The target is the Nu1 subunit of terminase, a phage DNA packaging protein from Roseobacteraceae.

Target sequence: MSSSGNPTYPVSVIAKLLKLTERRVQQLSKEGVIPKAEHGRYELAAAVQGYVGYLQERIAPRGAEGDPEKADYHTEKARLTKSQADMAEMEAAKMRGALVDAEQMKEALDLVVAEVRANLLNNAPTRIAARAKSEKKEASIKLIAKEEIGAALRKLSTTDPTSLVGAD

Starting minibinder sequence: SDELERALLRFLSSPENQERFNGRLYKLIKEALGDPDEPEEAVYLRIVPDEGSDDPDDYVYEMEVPEGLSPRTAIRFWIKAIFQLLA

Predicted starting complex, target first:
Amino acid sequence: MSSSGNPTYPVSVIAKLLKLTERRVQQLSKEGVIPKAEHGRYELAAAVQGYVGYLQERIAPRGAEGDPEKADYHTEKARLTKSQADMAEMEAAKMRGALVDAEQMKEALDLVVAEVRANLLNNAPTRIAARAKSEKKEASIKLIAKEEIGAALRKLSTTDPTSLVGAD
Amino acid sequence: SDELERALLRFLSSPENQERFNGRLYKLIKEALGDPDEPEEAVYLRIVPDEGSDDPDDYVYEMEVPEGLSPRTAIRFWIKAIFQLLA
Repeated sequence: MSSSGNPTYPVSVIAKLLKLTERRVQQLSKEGVIPKAEHGRYELAAAVQGYVGYLQERIAPRGAEGDPEKADYHTEKARLTKSQADMAEMEAAKMRGALVDAEQMKEALDLVVAEVRANLLNNAPTRIAARAKSEKKEASIKLIAKEEIGAALRKLSTTDPTSLVGAD
Repeated sequence: SDELERALLRFLSSPENQERFNGRLYKLIKEALGDPDEPEEAVYLRIVPDEGSDDPDDYVYEMEVPEGLSPRTAIRFWIKAIFQLLA
């Protein structure tokens, strides 16, 4: 994700705003209609302007430029296209406020991974070894392992995320 | 990237697990705030492979913040839903 410059969005956001499938956005990107900002990321204004321009060329064939009424029409369409881009920017700003930043998601994933590692790869094996070392029966050792792994999973499922992320 | 992190993302990226995760998240939101304005099949989180990437371990992430929650609170519910799904 870019740390500076204009905001970028994943293909899913672009598709939702343009009312296209993600596949269609990717196809239009490969055709040069919707420019990529970077791998898998798009600048909204450029995407909207590229797509709307693409649609306008399909509606207004090349012969329209010589007709004075068509010239006025193209001036009006240019103004409407800018208004459409402005409205899309307002919608994207609304969506930006409704979305979690990708860096926040990555940090949250790091916290999840650390907690899973602590409980399942450190704490549970330690408790299993301590309880199992004096057991002779395989069935007893298996039961100890099931109990300690189950306890670790229950501890995860009851963990208060505030202890990991903090309060607002 | 961490091997455990990649395994978690691959697990969560399957359609079945996405549905289970979003259903769990919906229930957590409902318990905390009462009935959401959104339908029960609402999609709050998507994690899918980035098809525009050559690396199969690149993912596209987004989480929509439900009305009435801050992004930080939504992340807390997201984390809790993951832990409950794993258990």

All structures and binding effects described here are predicted from computed models, not measured.

In the first trial, L86H appears to compromise predicted binding severely. The leucine, in binder helix 3, lightly brushes target V116 and L153, whereas the histidine variant cannot be docked reliably. A polar imidazole probably suits this nonpolar patch poorly, and the starting design remains the parent sequence.

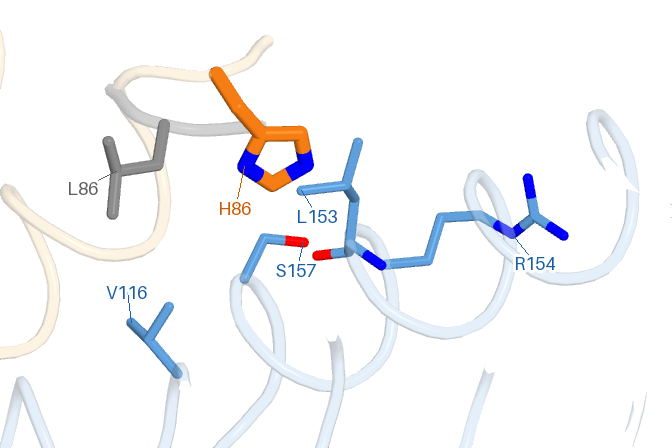
L86H is overlaid on the earlier pose near target V116, L153, R154 and S157, with the old side chain gray, the new one orange and target residues blue. In every panel, a dashed line is a polar contact in that particular model; the discussion ignores those that don't recur across predictions.

When L8K is put into the binder, modelled affinity falls sharply. L8, in helix 1, rests against target V113, and with lysine no dependable binding mode emerges. The likely cost is that of placing a charge against a hydrophobic surface, and the substitution is discarded.

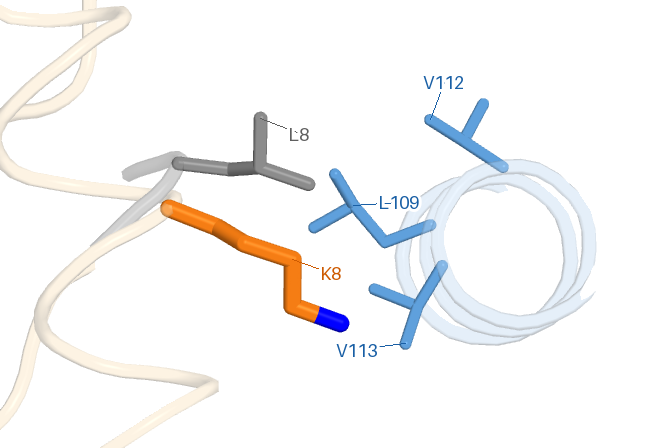
L8K is overlaid on the earlier pose beside target L109, V112 and V113.

Relative to the parent sequence, F21L is predicted to be beneficial for binding. Neither side chain at this helix 2 position makes a lasting target contact. Elsewhere, binder E5 loses its salt bridge to target K106 and binder W78 leaves target L109, so the contacts do not explain the gain. F21L enters the parent sequence.

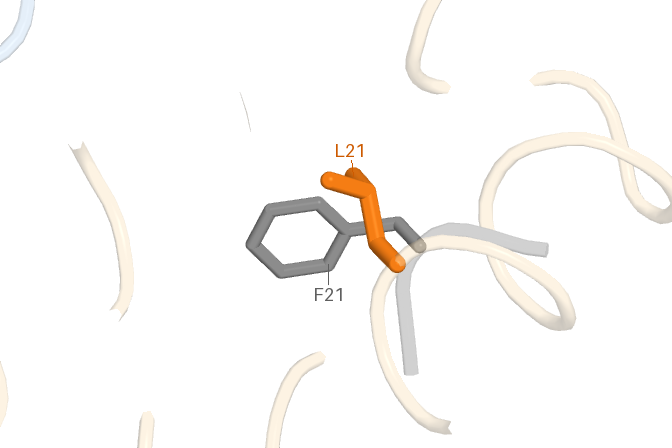
F21L is shown with no target residue close enough to draw.

The next trial introduces L8K+Y61Q+E62F, and the computed outcome is a steep decline. Binder position 8 loses its light contact with target L109, V112 and V113. In strand 2, Q61 keeps target M105 but not K106, while F62 trades target P10 and a hydrogen bond to S12 for L99. The pose shifts, and the set is rejected. L8K, already damaging alone, may account for much of the loss.

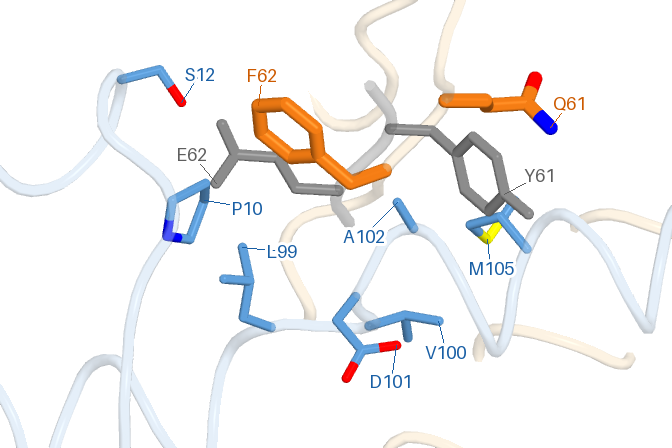
E62F and Y61Q are shown with target residues including P10, S12, L99 and M105.

In the models, E19A appears to weaken binding and is not kept. Neither glutamate nor alanine at this helix 2 site engages the target consistently, so the interface offers no explanation.

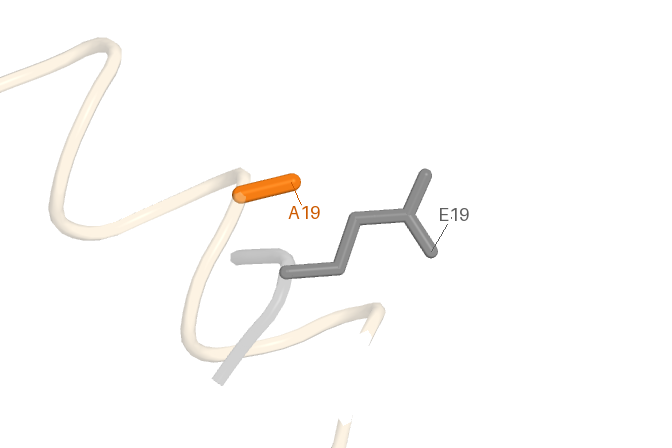
E19A is shown with no target residue within drawing range.

With E5R+E64I in the binder, predicted affinity rises. In helix 1, E5 lies near the like charge of target D110; arginine forms a salt bridge with it and preserves the contact with target V113. In strand 2, position 64 moves from target L99 to M90 and A93, nonpolar neighbours that should suit isoleucine. Turning repulsion into attraction plausibly helps offset the loss of polar bonds to target E22 and S12, although neither substitution is tested alone. Both are carried forward.

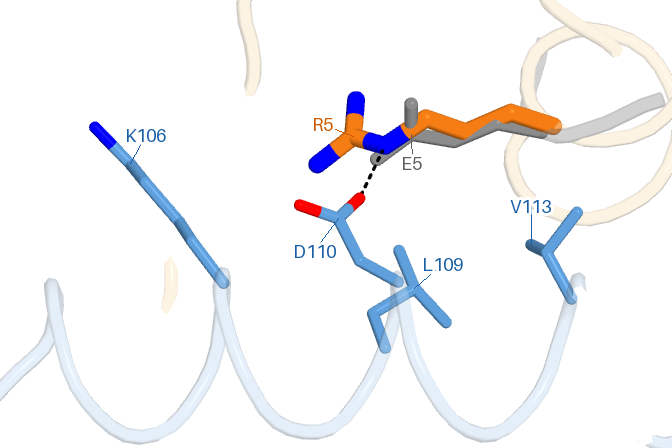
E5R is shown near target K106, L109, D110 and V113, with the old binder laid onto the new pose.

L9Y+I75T is expected to be detrimental relative to the parent sequence. In helix 1, tyrosine fails to keep the contact of L9 with target L109. In helix 3, I75 spans target V100, Q104 and V165, whereas the smaller, more polar threonine reaches only V165. Either loss of packing could be responsible, and the pair is dropped.

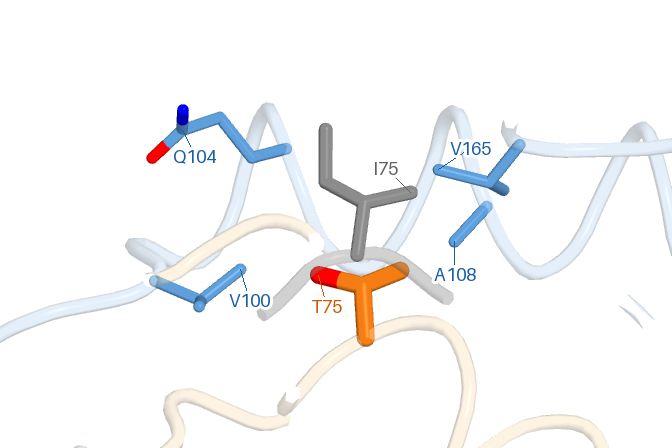
I75T is shown with target V100, Q104, A108 and V165.

The binder next receives D37T+Y44R+I75W, and the result is a large predicted decline. Loop position 37 loses a backbone hydrogen bond to target N6, and R44 in strand 1 brings positive charge near target K16. Despite its size, W75 retains only target Q104 of the isoleucine's partners. Repulsion and poor fit may both contribute, and none of the substitutions is kept.

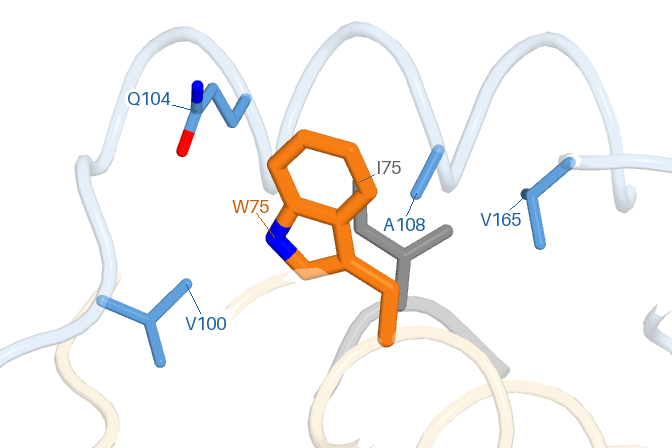
I75W is shown among target V100, Q104, A108 and V165.

By prediction, R72L+I75N+L86M greatly compromises binding. All three lie in helix 3. L72 lies against target V165 and A167 but cannot reproduce the arginine's hydrogen bond to the G166 backbone. N75 keeps only target V100, and M86 settles against target V116. Binder R76 also loses its salt bridge to target D168. Reduced packing at position 75 is again a suspect, though not an isolated one, and the parent sequence stands.

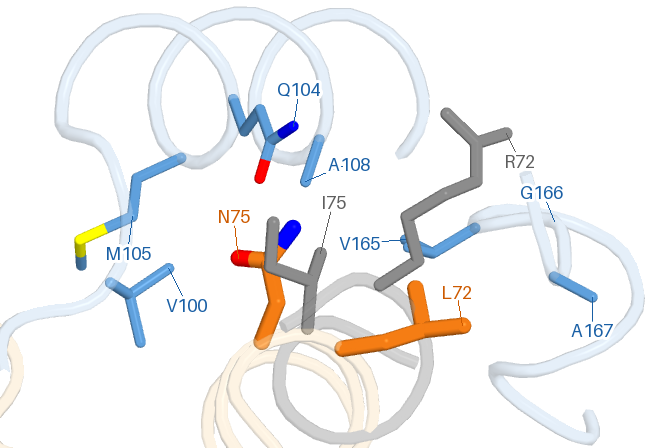
I75N and R72L are shown with target residues including V100, Q104, V165, G166 and A167.

When R5N+Y61R+S70A is introduced, computed affinity falls steeply. The variant has no trustworthy placement, so any explanation rests on the old contacts. N5 cannot form the salt bridge to target D110, and loop residue A70 lacks the hydroxyl that presumably bonds to target D168. R61 puts positive charge where tyrosine lies on target M105, K106 and L109. The set is discarded.

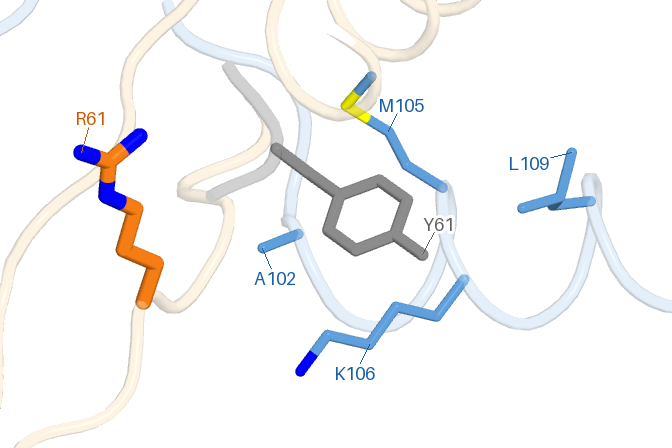
Y61R is overlaid on the earlier pose beside target A102, M105, K106 and L109.

Compared with the parent sequence, A42D is predicted to be highly detrimental. This loop alanine has no persistent target contact, yet aspartate leaves the complex without a reliable model. The contacts give no reason, though the added charge might disturb the loop or its surroundings. Alanine stays.

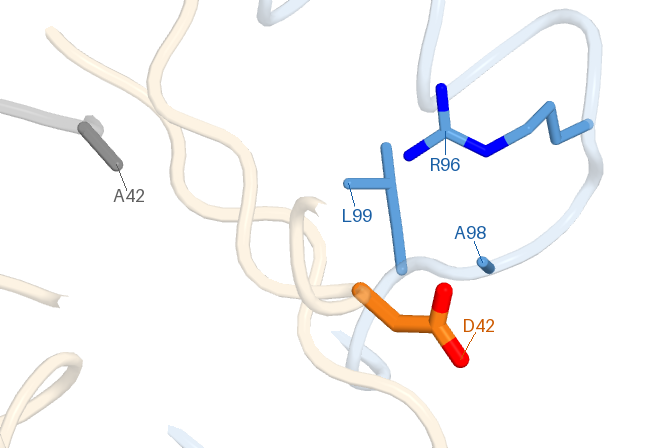
A42D is overlaid on the earlier pose near target R96, A98 and L99.

The binder is then given Y61D+I64Y+V65L, and modelled binding declines. Where Y61 covers target M105, K106 and L109, aspartate only grazes M105. Y64 exchanges target M90 and A93 for L99, while loop residue L65 preserves the valine's contacts. The lost aromatic surface at position 61 is a plausible cause, and the set is not adopted.

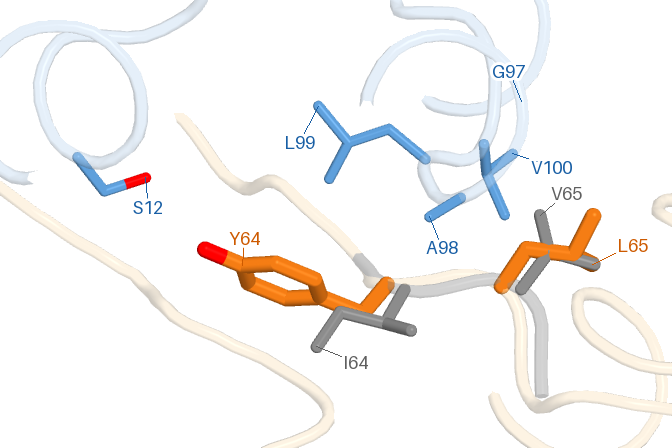
V65L and I64Y are shown near target S12, G97, A98, L99 and V100, with the old binder laid onto the new pose.

According to the models, L8Q+E38Y+L86P severely impairs binding, and no credible complex forms. In the parent sequence, both leucines skim hydrophobic target residues, while loop residue E38 makes a backbone hydrogen bond to target G5 and touches P7. Glutamine adds polarity at a nonpolar site, and proline may distort the end of helix 3, but the effects cannot be separated. All three are rejected.

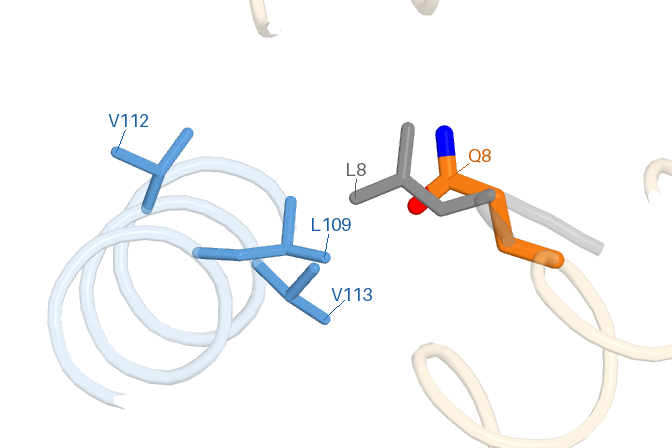
L8Q is shown with target L109, V112 and V113.

Once R46K+E62L+F83S is in place, predicted affinity drops sharply. Strand 1 position 46 gives up only marginal contacts, but position 62 loses the salt bridge that E62 makes to target K94 in this parent sequence. In helix 3, F83 lies across target E115, L156, T159 and L164. Serine bonds to the target L153 backbone and touches L156 and S157, probably a poor return for the buried ring. The parent sequence is unchanged.

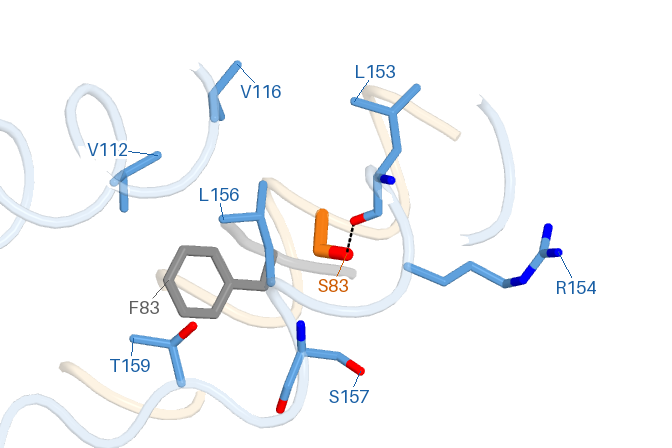
F83S is shown with target residues including V112, L153, L156, S157 and T159.

V65L alone is predicted to be about neutral relative to the parent sequence. Leucine keeps the backbone hydrogen bond to target A98 and the packing against A98 and V100, losing L99. A main-chain bond can plausibly tolerate so conservative an exchange, which suggests that the earlier decline with Y61D+I64Y+V65L stems from one or both of the other substitutions. Valine is retained.

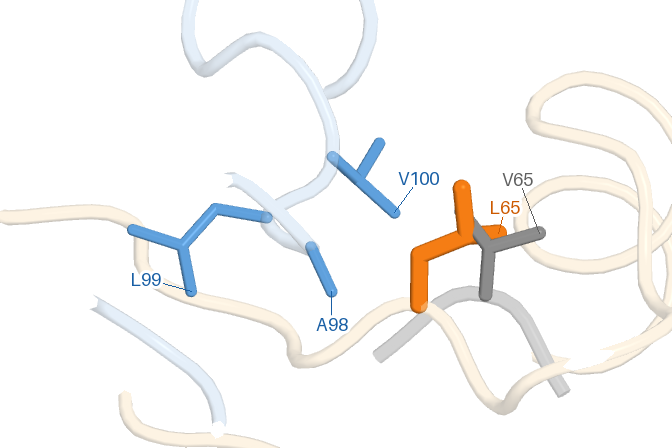
V65L is shown beside target A98, L99 and V100.

Helix 3 next receives R76I+W78F+L86Y, and the predicted outcome is an improvement. I76 stays against target T162 and V165 while giving up P161, the hydrogen bond to G166 and the salt bridge to D168. F78 reaches target A108 as well as M105, and Y86 rests on target L153 and L156, which leucine only brushes. The pose shifts: binder L4, L8 and Y61 gain packing against target V116, V112 and A102, respectively, while binder V65 loses its packing. Better nonpolar fit may outweigh the lost polar bonds, but no single substitution can be credited. All three are kept.

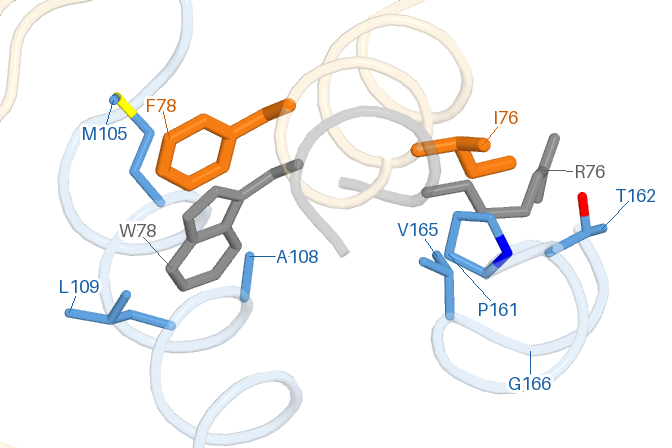
R76I and W78F are shown with target residues including M105, A108, P161, T162 and V165.

The best design overall carries E5R+F21L+E64I+R76I+W78F+L86Y. Its interface is modelled with confidence, and it is predicted to bind far better than the starting design.

Final sequence: SDELRRALLRFLSSPENQERLNGRLYKLIKEALGDPDEPEEAVYLRIVPDEGSDDPDDYVYEMIVPEGLSPRTAIIFFIKAIFQLYA

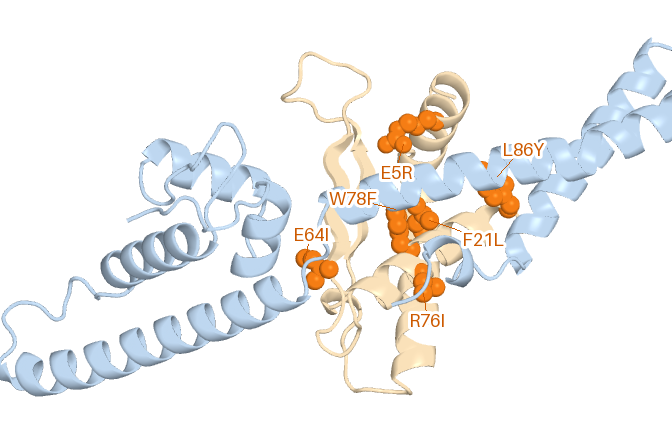
The whole final complex is shown with the target pale blue, the binder pale orange and side chains that differ from the start as orange spheres.

The predictions favor a broad hydrophobic binder face over the target surface from V100 to V116 and from L153 to V165. Helix 3 supplies much of it, with aliphatic side chains at 75, 76, 79 and 82 and aromatic rings at 78, 83 and 86. Helix 1 adds leucines at 4, 8 and 9, together with a positive charge at 5 opposite target D110. Binder Y61 extends the aromatic cover, and the backbones of binder M63 and V65 pair with target V100 and A98, with valine or leucine serving about equally at 65. Without direct contacts to explain it, the models also prefer binder L21, E19 and A42 to the alternatives tried.

The clearest substitutions to avoid at the predicted interface are lysine at binder position 8 and histidine at 86. Combined trials further suggest avoiding polar or oversized residues at 75, removal of the rings at 61 and 83, and positive charge near target K16.